User: The target is a thioredoxin family protein from Lactobacillaceae.

Target sequence: MSTIDKTLTLINFENNWCAQCYTQRPIINKISHDFNSYLNVRVVNSDVHPEPAKKYNVYSAPSTILLRDGKIVEKITRFIDQSQLTTLIKYYL

Starting minibinder: SSAETFEEVKAGMRAFARKIKKSGNRELGLKLSFKAIQDIKKIMGLTEEQVREYEEAVKKVLAS

Co-folded model of the target and the binder:
């Protein structure tokens, strides 16, 4: 287990009036727990902090991006279930 | 598990329904919640029974 530099980051984007964000959030929480040793996880509310969504050209919620070494390797601009997201993360570990 | 994930999705939508109830926007909340489940049904491959369970859970929160 490497504790120095987790090279994979997940950013989940939400906003305040997003029904599907409420269904996405529990999945992101489980992913964060399951991959705690390998994955940096951020959840960003774009109505409160709009800058990250702008930086990554994310214009809808829920959206999930994966960054590896600071570069976008996946951009999902809709709800993604736990099994699909798990498979995707494992591909890039 | 897939069943465990569906239960968490229902819990999340109950939380959304509670937010909508507090705001007084019940009709809009129902529309958004039921539209959301149709999209989620396609993505997760939910059965009609699971969709019905989800809709009943939302209605119960809004009615309470």
């Amino acid at each position: 287990m490497s504790t120095i530099d987790k090279t994979l980051t997940l950013i989940n984007f939400e906003n305040n009036w997003c029904a599907q964000c409420y269904t996405q959030r529990p999945i992101i929480n489980k992913i964060s727990h399951d991959f705690n040793s390998y994955l940096n996880v951020r959840v960003v509310n774009s109505d409160v902090h709009p800058e990250p969504a702008k930086k990554y050209n994310v214009y809808s919620a829920p959206s999930t991006i994966l960054l590896r070494d600071g570069k976008i390797v996946e951009k999902i601009t809709r709800f993604i279930d736990q099994s699909q997201l798990t498979t995707l993360i494992k591909y890039y570990l | 598990s897939s069943a465990e994930t569906f239960e968490e999705v229902k819990a999340g939508m109950r939380a959304f329904a509670r937010k909508i109830k507090k705001s007084g926007n019940r009709e809009l909340g129902l529309k958004l919640s039921f539209k959301a489940i149709q999209d989620i049904k396609k993505i997760m491959g939910l059965t009609e029974e699971q969709v019905r369970e989800y809709e009943e859970a939302v209605k119960k929160v809004l009615a309470s």

All structures and binding outcomes here are computed predictions, not measurements.

The first step pairs p.Asp39Tyr with p.Ile43Gln in the binder's second helix, where Asp39 hydrogen-bonds to target Gln20 and Ile43 rests against target Phe79. What is the outlook for complex formation?

Model: It is predicted to be disfavoured, so the starting design remains the reference, the best so far. The variant cannot be placed confidently. Losing a hydrogen bond or a hydrophobic contact could be responsible.

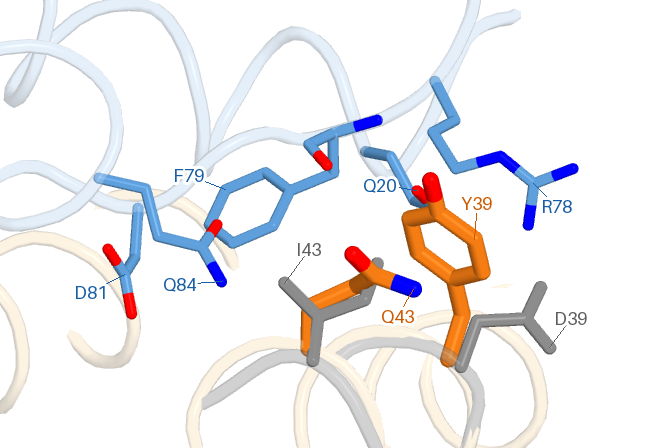
Edits p.Asp39Tyr and p.Ile43Gln overlaid on the reference pose near target Gln20 and Phe79, with old side chains gray, new ones orange and target residues blue. Here and below, any dashes link polar atoms that lie close in one sampled model; the text follows the consensus of the predictions, so the two can differ.

User: Binder Ala15, in the first helix, touches target Tyr22. Would p.Ala15Glu make the binder better?

Model: Probably not; predicted binding looks unchanged, and the reference stays. Glutamate also meets Tyr22, apparently adding little in this setting.

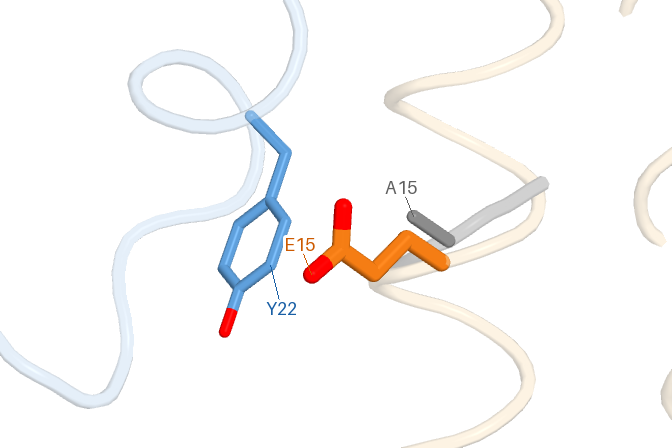
Edit p.Ala15Glu beside target Tyr22.

User: Is binding impaired by p.Ala15Phe, at that same contact with target Tyr22?

Model: Yes, it is predicted to be impaired, so alanine stays. No reliable arrangement emerges; a rigid ring may be hard to accommodate beside the tyrosine.

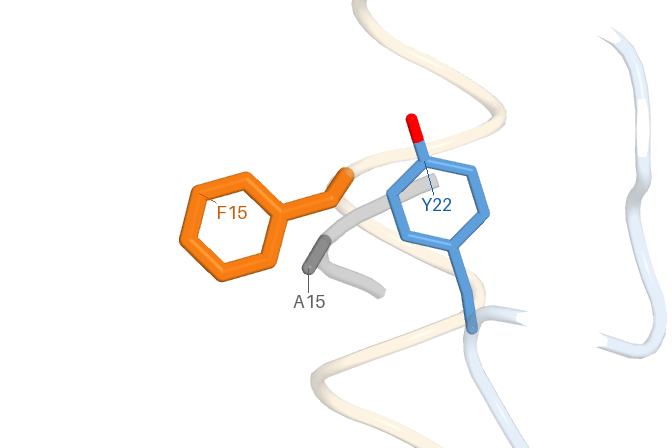
Edit p.Ala15Phe beside target Tyr22.

User: Binder Ile20, in the first helix, lies against target Trp17. Say we introduce p.Ile20Ala: gain, loss, or no real change?

Model: A predicted gain, and this becomes the reference. Ala20 only grazes Trp17, while binder Leu28 now contacts it. Trimming the branched side chain may let the large indole ring settle among neighbouring binder residues.

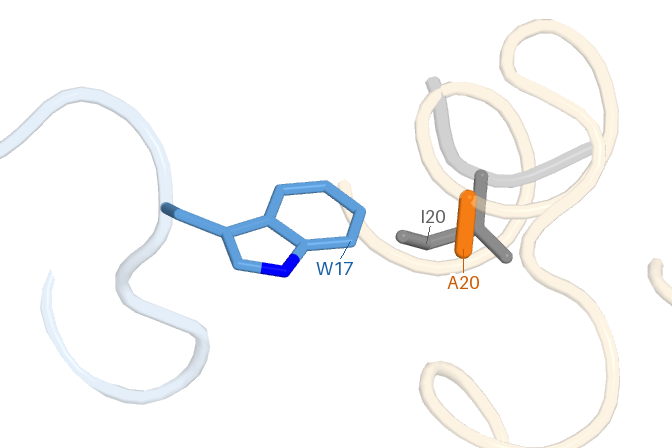
Edit p.Ile20Ala near target Trp17.

User: Phe16, in the binder's first helix, contacts target Trp17, Cys18, Ala19 and Tyr22. Label p.Phe16Val as gain, loss or neutral.

Model: A large predicted loss, and the edit is dropped. The complex has no dependable geometry. Valine is probably too short to cover the patch that the phenyl ring spans.

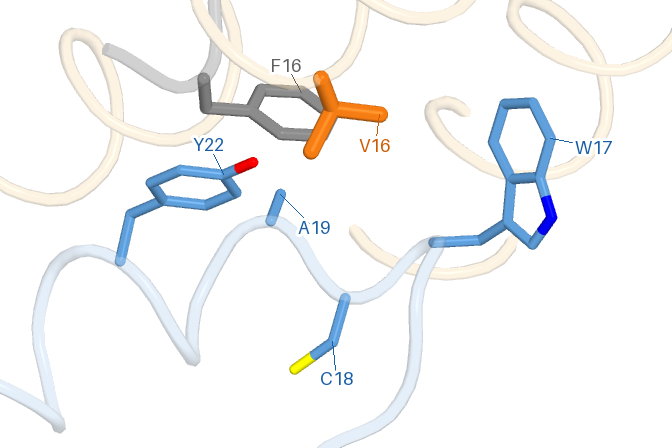
Edit p.Phe16Val among target Trp17, Cys18, Ala19 and Tyr22.

User: Leu32, in the binder's second helix, brushes target Trp17 and Ala19. How should p.Leu32Lys affect complex formation?

Model: It is predicted to leave it about the same, so leucine stays. Lysine keeps both light contacts, and binder Ser23 picks up target Trp17. Lysine's flexible hydrocarbon stem may stand in for leucine.

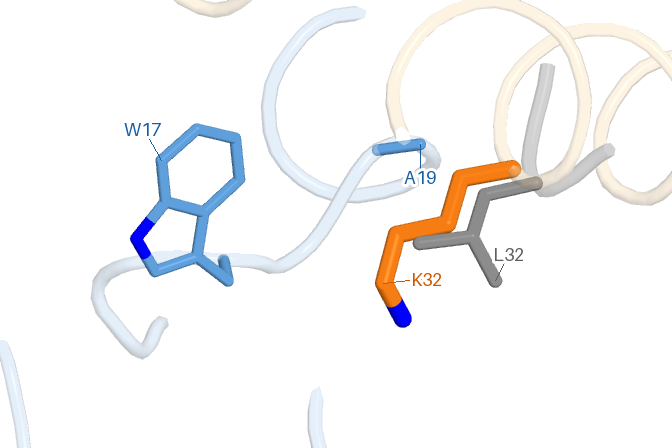
Edit p.Leu32Lys near target Trp17 and Ala19.

User: Binder Ala15 still touches target Tyr22. With Ala20 in the binder, would p.Ala15Glu be an improvement?

Model: Probably, yes; modelled binding improves, and Glu15 joins the reference. It keeps the Tyr22 contact, while binder Met44 gains target Asp81. The same edit is neutral alongside binder Ile20, so its value appears to depend on its surroundings, perhaps through a shift in how the binder sits.

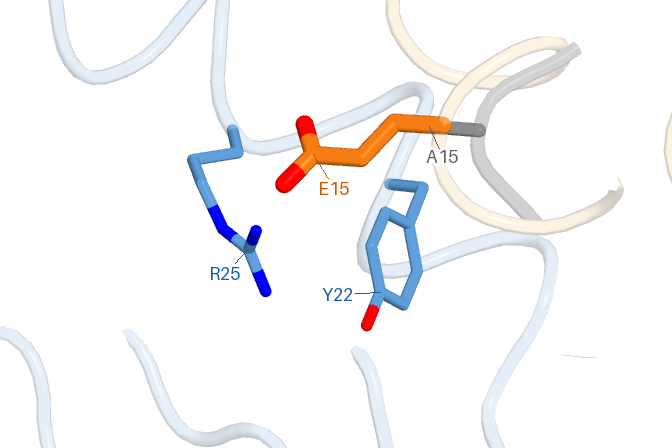
Edit p.Ala15Glu with target Tyr22 and Arg25.

User: Binder Phe16 covers target Trp17, Cys18, Ala19 and Tyr22, and binder Ala20 skims that tryptophan. Is binding impaired by p.Phe16Ile together with p.Ala20Gly?

Model: Yes, severely in the prediction, and neither edit is kept. The binder's placement becomes uncertain. Losing the ring is a plausible cause, as with valine, but glycine may also loosen the helix.

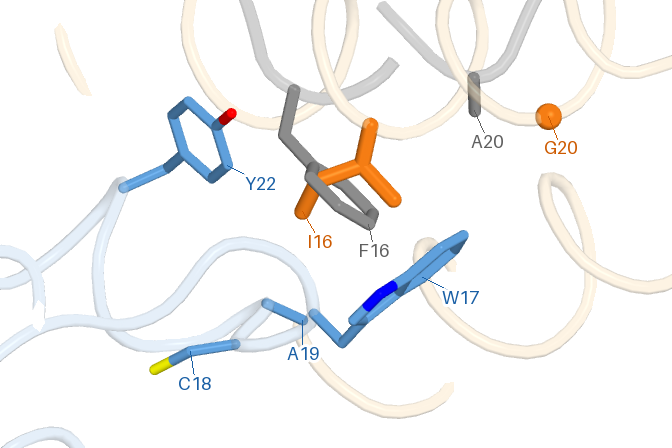
Edits p.Phe16Ile and p.Ala20Gly by target Trp17, Cys18, Ala19 and Tyr22.

User: Suppose p.Asp39Phe replaces the aspartate that hydrogen-bonds to target Gln20. Gain, loss, or no real change?

Model: A predicted loss, so aspartate stays. Phenylalanine leans on Gln20, but its ring cannot supply the same hydrogen bond and probably suits the polar amide less well.

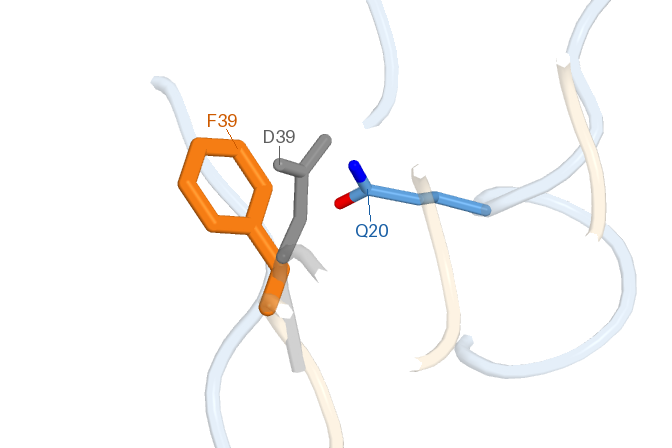
Edit p.Asp39Phe beside target Gln20.

User: Lys19, in the binder's first helix, touches target Trp17 and hydrogen-bonds to the backbone of target Asn16. Ile40, in its second, contacts target Thr23 and Phe79. How would you label p.Lys19Trp plus p.Ile40Tyr?

Model: A large loss in computed binding, leaving the reference as it is. There is no trustworthy model of the new contacts. Either bulky ring could crowd the interface, and this step cannot separate them.

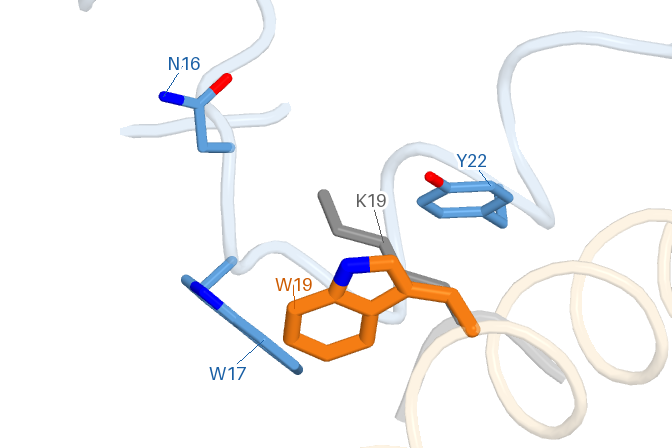
Edit p.Lys19Trp overlaid on the reference pose near target Asn16, Trp17 and Tyr22.

User: Predict what p.Ile40Lys alone, at that contact with target Thr23 and Phe79, does to complex formation.

Model: It is predicted to be strongly disfavoured, and isoleucine stays. No convincing bound arrangement appears. Lysine would probably bury a charge against a largely nonpolar surface, with nothing to compensate for the water it sheds.

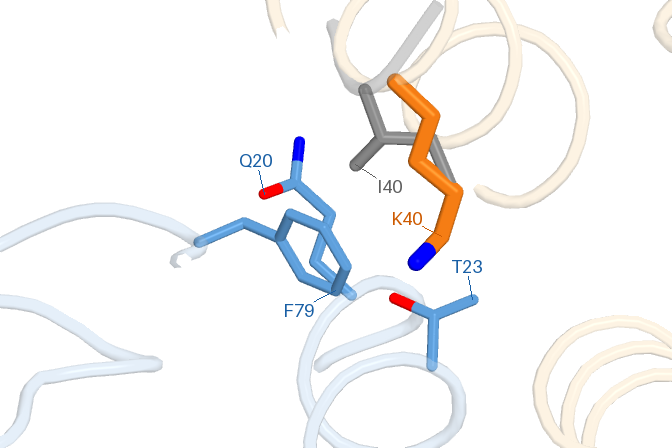
Edit p.Ile40Lys overlaid on the reference pose near target Gln20, Thr23 and Phe79.

User: Gly12, in the binder's first helix, just reaches target Tyr22. Would p.Gly12Trp make the binder better?

Model: Probably not; it looks far worse in the prediction and is set aside. Its position on the target is unresolved. Glycine may allow a close approach between helices that leaves no room for tryptophan.

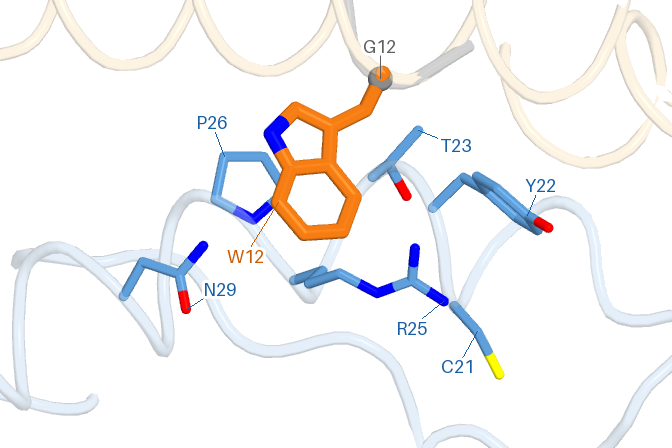
Edit p.Gly12Trp overlaid on the reference pose near target Tyr22, Thr23, Arg25 and Pro26.

User: Tyr54, in the binder's third helix, has only a glancing contact with target Thr23. Is binding impaired by p.Tyr54Asn?

Model: Yes, it is expected to weaken, so tyrosine stays. Asparagine makes no consistent target contact, and binder Met44 loses target Asp81. The tyrosine may matter mainly by supporting the binder's other helices.

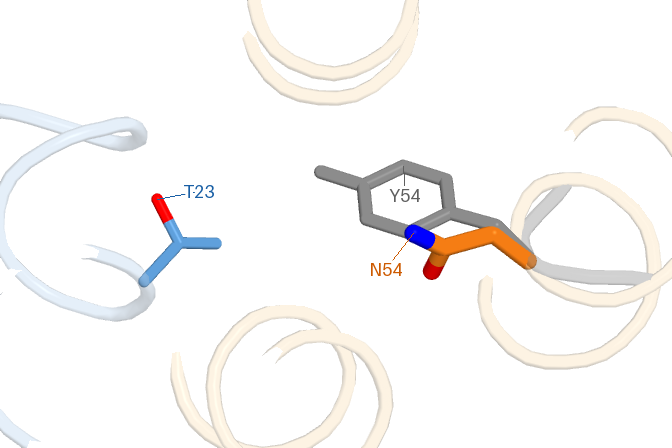
Edit p.Tyr54Asn near target Thr23.

User: Asn25, in a binder loop, sits against target Trp17. Say we make p.Asn25Lys: gain, loss, or no real change?

Model: A predicted gain, carried into the reference. Lys25 still meets Trp17. Binder Ala36 gains target Ala19 as binder Met13 loses it, and a salt bridge from binder Glu8 to target Lys30 disappears. Lysine's long chain and positive charge may both suit the electron-rich indole.

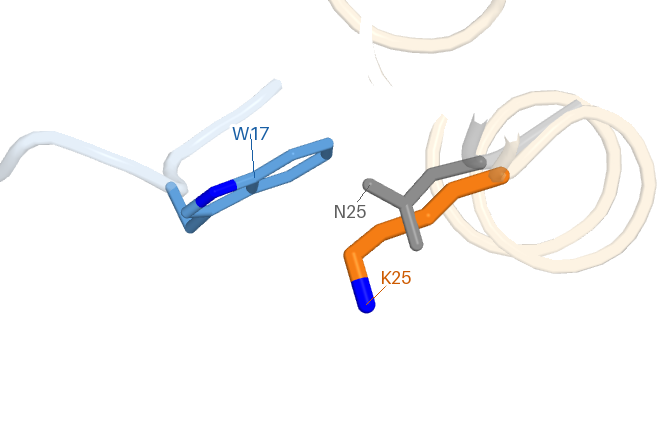
Edit p.Asn25Lys beside target Trp17.

User: Binder Leu32 still lightly touches target Trp17 and Ala19. Is p.Leu32Ile a gain, a loss or neutral?

Model: A large predicted loss, so leucine is retained. Isoleucine presses against Trp17, and binder Ala36 loses target Ala19. These changes hardly explain the size of the effect. Since lysine is tolerated in an earlier reference, branching next to the backbone may be the problem.

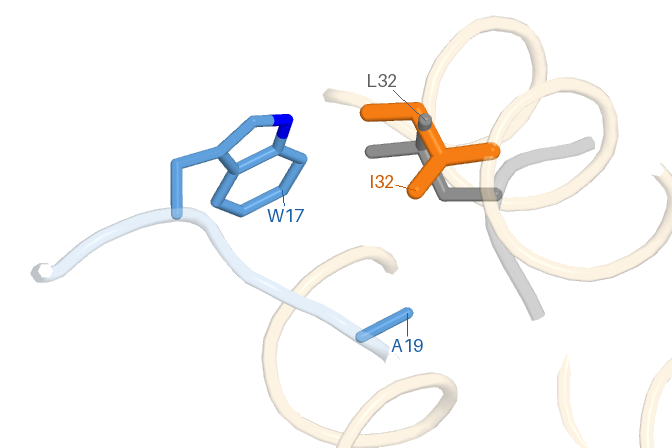
Edit p.Leu32Ile near target Trp17 and Ala19.

User: Binder Glu15 lies along target Tyr22. What does p.Glu15Leu mean for complex formation?

Model: It is predicted to be disfavoured, and glutamate stays. Leucine also touches Tyr22, so contacts alone give no explanation. With phenylalanine faring poorly too, this site may prefer a polar tip to hydrophobic bulk.

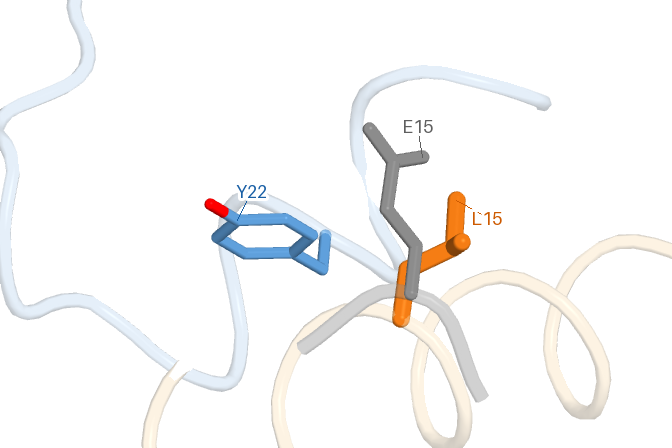
Edit p.Glu15Leu beside target Tyr22.

User: Binder Asp39 still hydrogen-bonds to target Gln20. Would p.Asp39Tyr by itself improve the binder?

Model: Probably not; modelled binding looks worse, and the reference holds. Tyrosine reaches target Gln20, Arg78 and Phe79, but the hydrogen bond goes, and binder Ala36 loses target Ala19 and Gln20. As with phenylalanine, a ring seems a poor substitute for the small polar group.

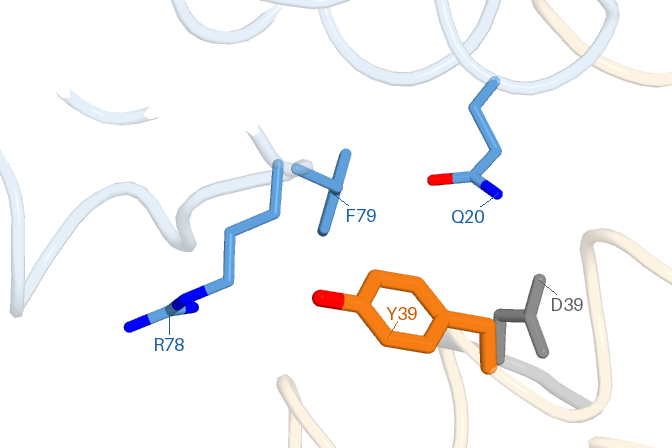
Edit p.Asp39Tyr with target Gln20, Arg78 and Phe79.

User: Glu8, in the binder's first helix, rests on target Pro26. Is binding impaired by p.Glu8Leu?

Model: Not at all; it is predicted to be enhanced, and Leu8 enters the reference. It contacts target Pro26 and Lys30, while binder Glu4, Thr5 and Lys19 gain packing against target Lys30, Gln82 and Tyr22, respectively. The hydrogen bonds from binder Lys19 and Asp39 drop out, as does binder Ile40's contact with target Thr23. A better nonpolar match to the proline ring and lysine stem probably outweighs those losses.

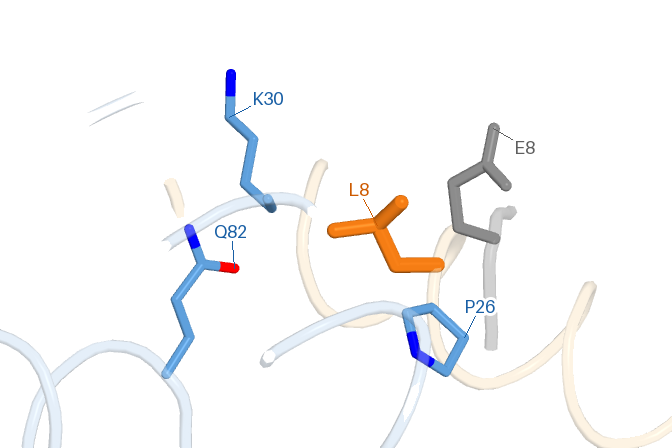
Edit p.Glu8Leu with target Pro26, Lys30 and Gln82.

User: In the binder's first helix, Thr5 touches target Ile27 and Gln82, hydrogen-bonding to the latter, and binder Met13 contacts target Thr23. Say we combine p.Thr5Ser and p.Met13Leu: gain, loss, or no real change?

Model: A predicted gain, and both are kept. Ser5 hydrogen-bonds to target Asp81, and Leu13 stays on target Thr23. Binder Glu4 gains a hydrogen bond to target Gln82, and binder Leu8 and Val9 reach target Ile27 and Phe79, respectively, though binder Ala36 loses a backbone hydrogen bond to target Gln20. The first helix may fit more snugly, but neither edit can be credited alone.

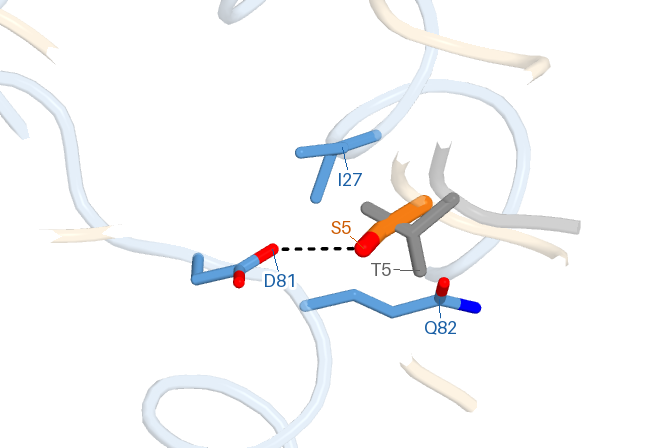
Edit p.Thr5Ser near target Ile27, Asp81 and Gln82.

User: Which design is best overall?

Model: This reference, which is predicted to bind far better than the start. It carries p.Thr5Ser, p.Glu8Leu, p.Met13Leu, p.Ala15Glu, p.Ile20Ala and p.Asn25Lys.

Final sequence: SSAESFELVKAGLREFARKAKKSGKRELGLKLSFKAIQDIKKIMGLTEEQVREYEEAVKKVLAS

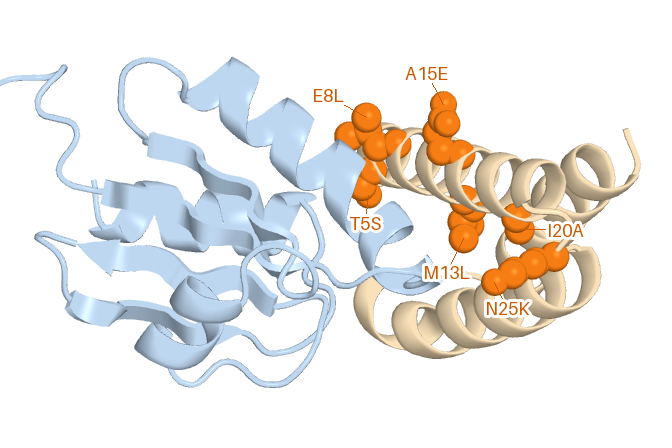
The final complex, with the target pale blue, the binder pale orange and side chains that differ from the start as orange spheres.

User: What does this target want from a binder?

Model: The predictions favour an aromatic anchor, binder Phe16, across target Trp17, Cys18, Ala19 and Tyr22, and a hydrophobic group of binder Val9, Ile40, Ile43 and Met44 around target Phe79. Near target Trp17, they favour a small alanine at binder position 20 and lysine at 25. Binder Leu8 suits target Pro26, Ile27 and Lys30, while binder Glu15 helps beside target Tyr22 once position 20 is alanine.

Binder Glu4, Ser5 and Asp39 supply the modelled polar links, although serine's benefit is seen only together with binder Leu13.

On the binder, the predictions argue against tryptophan at 12, hydrophobic bulk at 15, smaller branched residues at 16, isoleucine at 32, aromatic rings at 39, lysine at 40 and asparagine at 54. Gly12, Leu32 and Tyr54 scarcely reach the target, yet an edit at each lowers predicted binding, so a light contact does not mean a position is free to change.